User: The target is a GRF-type zinc finger domain-containing protein from Camelineae, possibly just one domain of it: MMAQRSLLGGDSRVDEKTASEGNEELDRMEIRMRMRYGENRRRDKGVPIACDCSAAVLVATSRDPNTRGKLYFSCPYEISDGPGRGCGFMRWWTVALCDEFEKIKEEKNEMKQDLDAAKKRIEAQEEKIFLMEEKFEALQKKYQSLNKYL

The starting design is a 72-residue minibinder: SEEEFERFADPVEEAFERLRRRQRGGGGRTPEELAENRRAAIEFRDALREFAENVDDSSESALDALPARFYR

Predicted complex (target, then binder):
């Protein structure tokens, strides 16, 4: 949780390039871990559109010394108004990204299962059609053979 | 492929920057500004989903390259 903690005296204009480069690597590592180990699935997760106040989320950069420079989605009023913290909604962008990808992965798996089931039904119907065609062909030959004696 | 990654990653980066620009403007207070903020957030989510749907399953390496676009 961020934004609530005061940055004492040393509110830093630290080299933002260096912090950004460090955060990029940390985020890359976190994404790898989440994708590799299959984090617990959350029901209502992903990239947020609105906070609990129903206001559209904004992207902000953390000023907390422990997470300086990390990107997160937040209630707009918490960012712009300070004391009026809005609803307190916050989600790290890495968490949101990985959750959205997991949701898509689940959607793809469900579609694959549906496709496989449909393919099996089609194959069964094709087999039935093939057998019916064989029977029809045999009946036609029989009819043609009988026509010779009539 | 690298062309396929760029093709789908570029819209993600563009939508993300558009969303960040709205934060710098204070988010706005008029109904039109609030609606535009919501539209920008939706565009970002949709671009990200499009990227995830079209960039291949070996996407761990592709996902490794995506953070660089957010941290410029």
């Amino acid at each position: 949780m961020m934004a609530q903690r005061s940055l004492l005296g040393g509110d830093s204009r630290v080299d933002e390039k260096t912090a950004s480069e460090g955060n990029e690597e940390l985020d890359r590592m976190e994404i790898r871990m989440r994708m590799r180990y299959g984090e617990n699935r959350r029901r209502d997760k992903g990239v947020p559109i609105a906070c609990d106040c129903s206001a559209a989320v904004l992207v902000a950069t953390s000023r907390d010394p422990n997470t300086r420079g990390k990107l997160y989605f937040s209630c707009p009023y918490e960012i712009s108004d300070g004391p009026g913290r809005g609803c307190g909604f916050m989600r790290w962008w890495t968490v949101a990204l990985c959750d959205e990808f997991e949701k898509i992965k689940e959607e793809k798996n469900e579609m694959k299962q549906d496709l496989d089931a449909a393919k099996k039904r089609i194959e069964a119907q094709e087999e039935k059609i093939f057998l019916m065609e064989e029977k029809f062909e045999a009946l036609q030959k029989k009819y043609q053979s009988l026509n010779k004696y009539l | 492929s690298e062309e396929e990654f760029e093709r789908f990653a570029d819209p993600v980066e563009e939508a993300f920057e558009r969303l960040r620009r709205r934060q710098r403007g204070g988010g706005g207070r008029t109904p039109e500004e609030l609606a535009e903020n919501r539209r920008a957030a939706i565009e970002f989510r949709d671009a990200l989903r499009e990227f995830a749907e079209n960039v291949d399953d070996s996407s761990e390496s592709a996902l490794d390259a995506l953070p660089a676009r957010f941290y410029r």

What is the site like?

Expert: It spans target loops bearing Val47, Ile49 and Ser54 to Val57, strands bearing Val59, Leu71 and Phe73, and helices bearing Tyr77, Trp93, Leu97, Phe101 and Ile104. Charged target residues such as Glu100 and Lys108 lie alongside. All structures and effects discussed here come from a prediction model, so real binding may differ.

User: Call the best design so far the template. The first trial is Arg38Ala, in binder helix 2, where the arginine hydrogen-bonds to the backbone of target Ser54. What happens?

Expert: The substitution is predicted to diminish binding. Alanine only grazes target Ala56, the pose shifts, and binder Arg20 and Tyr71 lose some packing. The long arginine probably helps hold the binder in position.

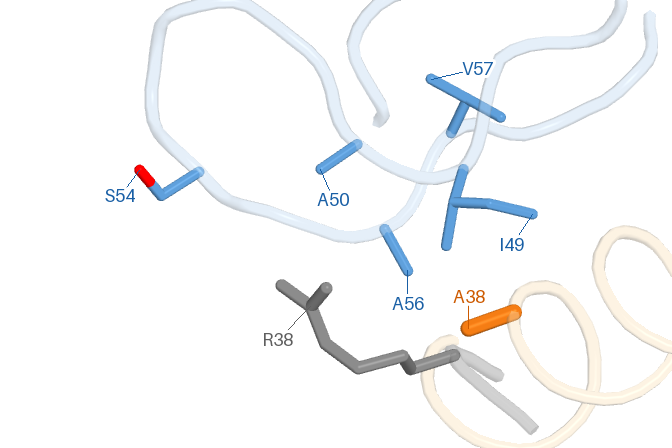
Arg38Ala near target Ile49, Ser54 and Ala56, with the old side chain gray, the new one orange and target residues blue. Each close-up shows one of several predicted models, with close polar atoms joined by dashes; some don't hold up in repeat predictions, and the text doesn't count them.

User: What about Asp64Glu in helix 3? The aspartate rests against target Arg28, makes a backbone hydrogen bond with it and forms a salt bridge with target Arg32.

Expert: Predicted binding stays about the same. Glutamate preserves those interactions and adds packing against target Ile31 and Arg32, so either acid seems to serve. The template keeps aspartate.

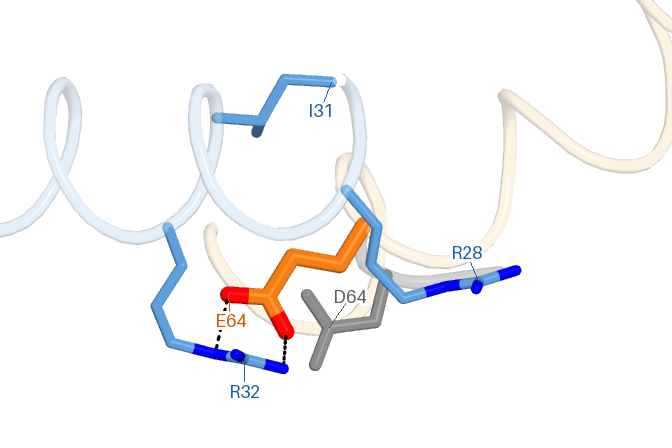
Asp64Glu with target Arg28, Ile31 and Arg32.

User: Back to binder Arg38 and its bond to target Ser54: how does Arg38Gly fare?

Expert: It is predicted to diminish binding. Glycine makes only glancing contact with target Leu58. It can also loosen a helix, but the missing hydrogen bond is a likely cause shared with alanine.

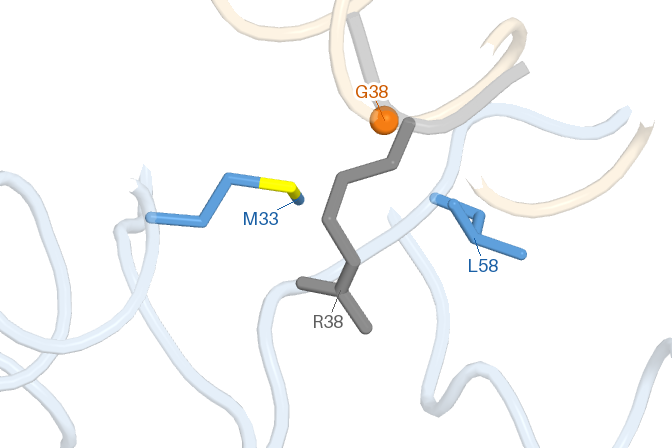
Arg38Gly near target Met33 and Leu58, with the old binder overlaid on the new pose.

User: Next come Gln23Leu in helix 1 and Arg45Met in helix 2. The glutamine lies against target Leu58 and Val59, the arginine against target Val47 and Ile49.

Expert: Together they are predicted to diminish binding sharply. The variant cannot be placed reliably on the target, so there are no new contacts to explain the loss or single out either substitution. The starting design remains the template.

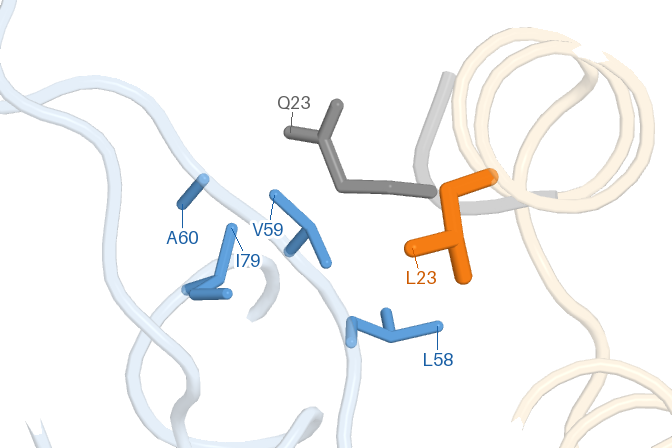
Gln23Leu near target Leu58, Val59 and Ile79, with the variant overlaid on the earlier pose.

User: And Ala41Leu, Glu53Leu and Pro67Asn? In binder helix 2, Ala41 touches target Ile49 and Glu53 sits near target Glu107. In helix 3, Pro67 contacts target Arg28 and Trp93.

Expert: This combination is predicted to boost binding and becomes the template. Binder Leu41 reaches target Ile49, Val57 and Phe73. Binder Leu53 lies against target Ile104 and Lys108, with a backbone hydrogen bond to the latter, while binder Asn67 hydrogen-bonds to target Trp93. Fuller hydrophobic packing, relief of charge repulsion and new hydrogen bonds could all contribute, but their shares cannot be separated.

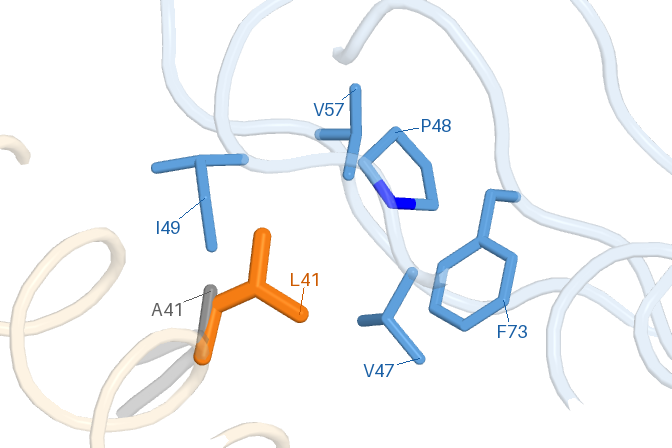
Ala41Leu among target Ile49, Val57 and Phe73.

User: Binder Leu41 now sits against target Ile49, Val57 and Phe73. What does Leu41Tyr do?

Expert: Binding is predicted to diminish greatly. Tyrosine keeps those neighbors, adds target Val47 and Pro48, and hydrogen-bonds to the backbone of target Val57. However, binder Ile42 loses target Ile49, and binder Arg49 loses its salt bridge and packing with target Glu100. Accommodating the bulky ring may disturb the rest of helix 2.

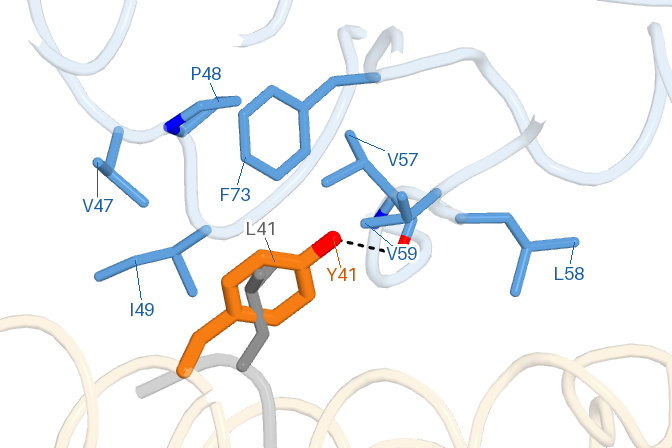
Leu41Tyr with target Val47, Pro48, Ile49, Val57 and Phe73.

User: How about Phe16Val with Gln23Ala, both in helix 1? The phenylalanine contacts target Leu71 and Trp93, and the glutamine touches target Val59 and hydrogen-bonds to its backbone.

Expert: Little change in binding is expected, and the template stands. Valine still reaches target Trp93, while alanine scarcely meets target Val59. Neither larger side chain appears essential here.

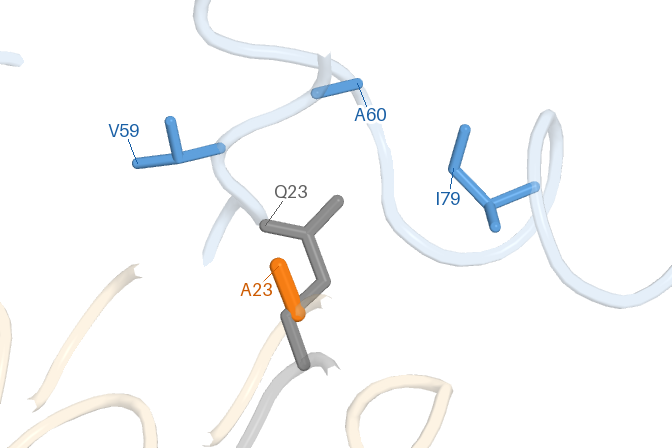
Gln23Ala beside target Val59, Ala60 and Ile79.

User: Binder Arg29, in a loop, leans on target Tyr77, hydrogen-bonds to target Ser80 and pairs with target Asp81. What follows from Arg29Lys?

Expert: Predicted binding is essentially unchanged, so arginine stays. Lysine retains only the salt bridge to target Asp81, suggesting that the other two interactions add little.

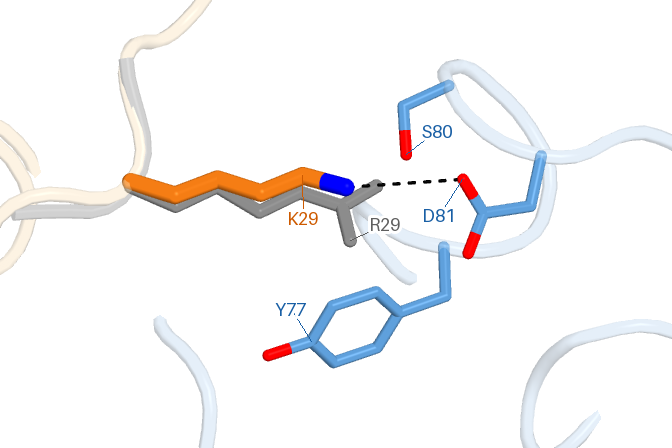
Arg29Lys near target Tyr77, Ser80 and Asp81, with the old binder overlaid on the new pose.

User: Consider Ala52Phe in helix 2 with Ser59Asn in helix 3. Both old residues touch target Phe101, and the alanine also meets target Ile104 and makes a backbone hydrogen bond to target Lys108.

Expert: The pair leaves modelled binding about level and is not kept. Phenylalanine adds contact with target Glu100, but asparagine only brushes target Phe101, and binder Phe51 loses that ring. Gains and losses may cancel.

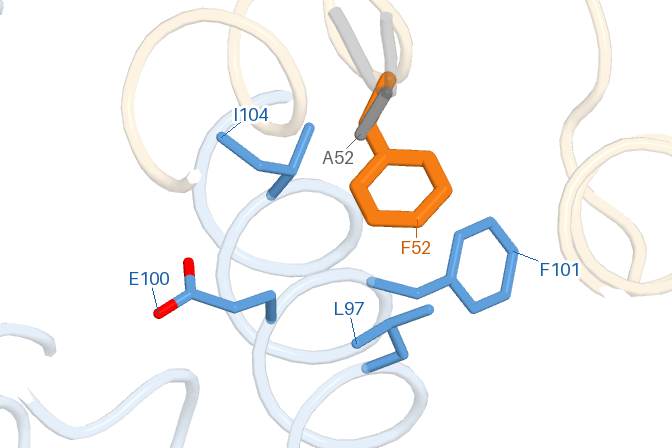
Ala52Phe with target Leu97, Glu100, Phe101 and Ile104.

User: What of Leu41Ala, Ile42Glu and Leu53Glu in helix 2? Binder Leu41 contacts target Ile49, Val57 and Phe73, binder Ile42 also touches that isoleucine, and binder Leu53 meets target Ile104 and Lys108.

Expert: These substitutions are predicted to diminish binding. Binder Ala41 and Glu42 touch only target Ile49, and Glu53 hardly reaches the leucine's former partners. Reduced hydrophobic packing is a plausible cause, although the added charges could matter too.

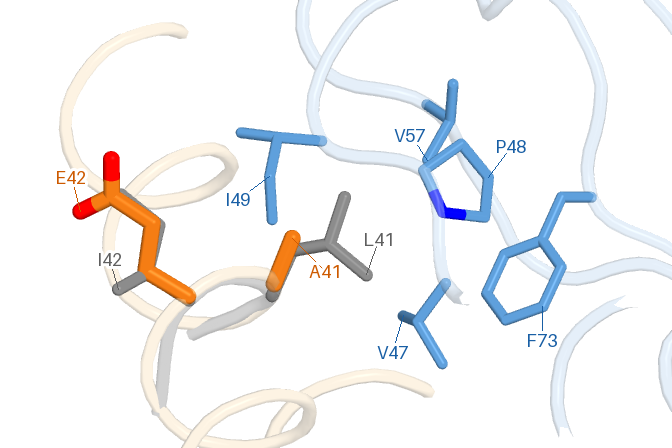
Leu41Ala and Ile42Glu near target Ile49, Val57 and Phe73.

User: The next trial combines Gly27Pro in a loop with Ala65Arg in helix 3. Neither old residue has a consistent target contact.

Expert: The prediction is a boost in binding, and both enter the template. Proline nestles against target Pro76, Tyr77 and Ser80, while binder Arg29 loses its interactions in that area. Binder Arg65 finds no lasting partner. Proline may help by packing and by stiffening the loop, but an indirect effect of the arginine cannot be excluded.

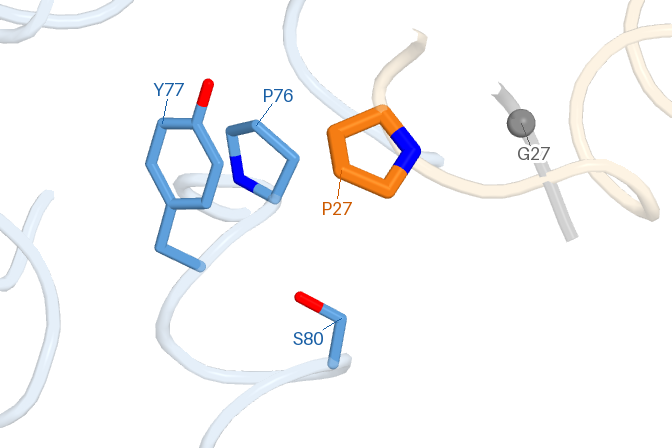
Gly27Pro near target Pro76, Tyr77 and Ser80, with the old binder overlaid on the new pose.

User: And Leu48Arg with Leu53Lys, in helix 2? The first leucine lies against target Leu97, Glu100 and Phe101, the second against target Ile104 and Lys108.

Expert: They are predicted to diminish binding severely. Binder Arg48 keeps only target Leu97, adding a hydrogen bond to its backbone. Binder Lys53 retains the backbone bond to target Lys108 but stops packing against it, and binder Phe51 loses target Phe101. Charged groups probably suit this largely hydrophobic surface poorly, though neither substitution is tested alone.

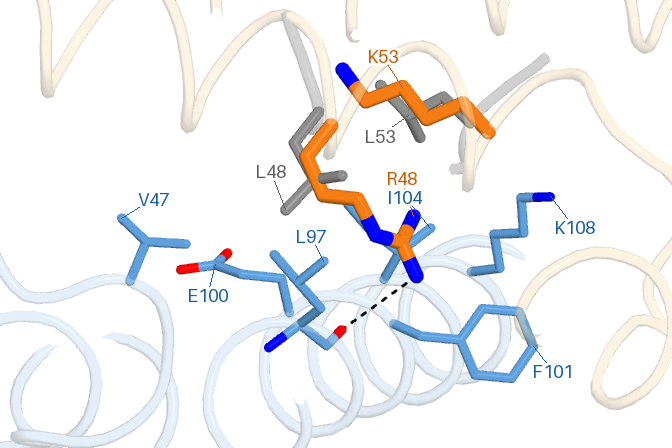
Leu48Arg and Leu53Lys with target Leu97, Phe101, Ile104 and Lys108.

User: Binder Asp46, in helix 2, has no regular partner on the target. Does Asp46Gln matter?

Expert: Hardly any effect on binding is predicted. Glutamine likewise forms no stable contact, which may explain the indifference. A salt bridge appears between binder Asp57 and target Lys108, but the template stays as it is.

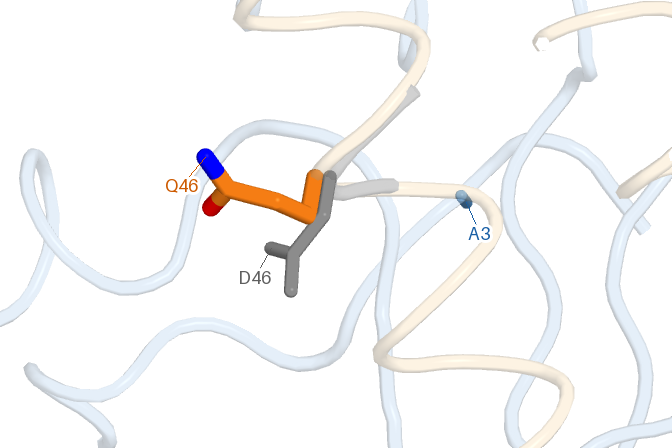
Asp46Gln with target Ala3.

User: What about Leu48Met, Leu63Ala and Leu66Gly? Binder Leu48 contacts target Leu97, Glu100 and Phe101. In binder helix 3, Leu63 contacts target Leu97, Cys98 and Phe101, while Leu66 has no persistent target contact.

Expert: This trio is predicted to diminish binding markedly. Methionine retains target Leu97 and Phe101, and alanine only the latter. Thinner packing could be responsible, and glycine may destabilize helix 3, but the blame cannot be assigned to one position.

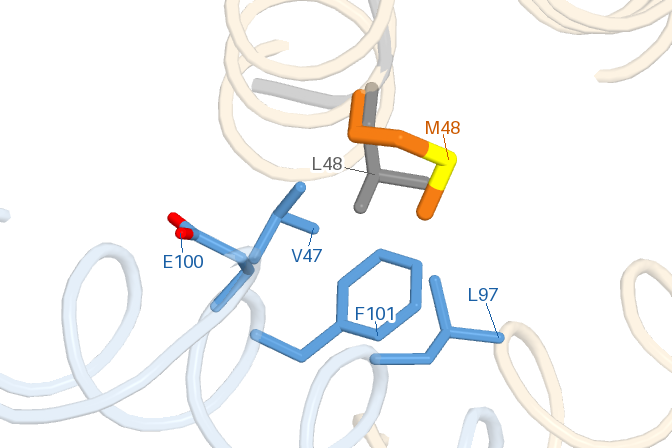
Leu48Met among target Val47, Leu97, Glu100 and Phe101.

User: How does Leu34Asn fare? That helix 2 leucine makes no sustained contact with the target.

Expert: It is predicted to boost binding and joins the template. Asparagine hydrogen-bonds to the backbones of target Ser54 and Ala56 and rests against target Ala55, while binder Arg38 gains packing with target Ala56. The amide apparently satisfies loop backbone groups that leucine cannot, outweighing some packing lost elsewhere.

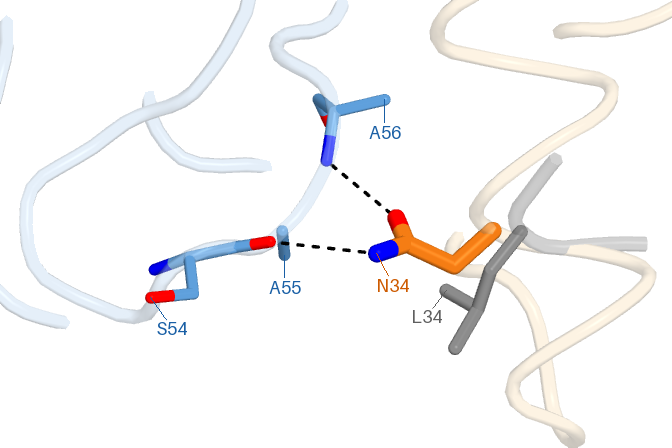
Leu34Asn beside target Ser54, Ala55 and Ala56.

User: And Glu36Ala, at another helix 2 position without a consistent target partner?

Expert: Expected binding is much the same, so glutamate remains. Alanine does not engage the target either, and the position probably lies outside the interface.

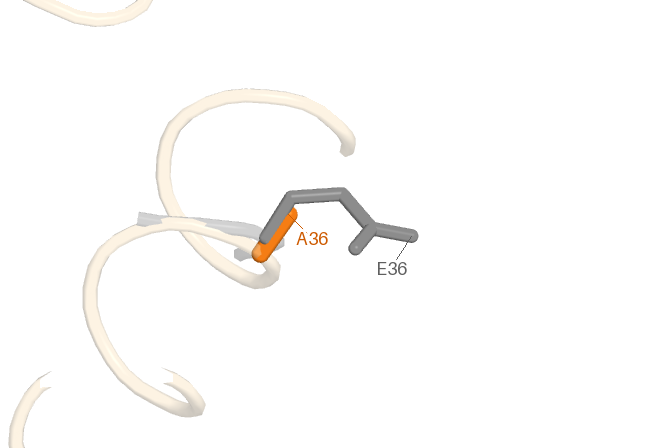
Glu36Ala, with no target residue near enough to draw.

User: Which design is best overall?

Expert: It carries Gly27Pro, Leu34Asn, Ala41Leu, Glu53Leu, Ala65Arg and Pro67Asn. Together they are predicted to boost binding greatly over the start, with a confidently modelled interface. Its sequence is: SEEEFERFADPVEEAFERLRRRQRGGPGRTPEENAENRRALIEFRDALREFALNVDDSSESALDRLNARFYR

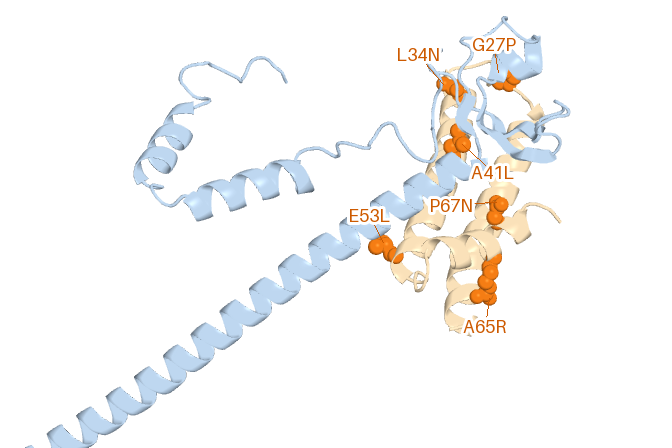
The final complex, with the target pale blue, the binder pale orange and side chains that differ from the start as orange spheres.

User: So what does this target want from a binder?

Expert: The predictions favor hydrophobic packing supported by well-placed hydrogen bonds. Binder Leu48, Phe51, Ala52, Leu53 and Leu63 cover the target helix around Leu97, Phe101 and Ile104, while a medium-sized leucine at binder position 41 fits against target Ile49 and Val57. The target backbone around Ser54 favors hydrogen-bond donors, and single substitutions support both binder Asn34 and Arg38. Binder Pro27 against target Tyr77 and binder Asn67 bonded to target Trp93 also belong to favored designs, though their benefit, like that of Leu41 and Leu53, is seen only in combinations.

The predictions disfavor alanine or glycine at binder position 38 and tyrosine at 41, despite its extra contacts. They also disfavor combinations that put charges at 42, 48 and 53, strip the leucines from 63 and 66, or pair Gln23Leu with Arg45Met.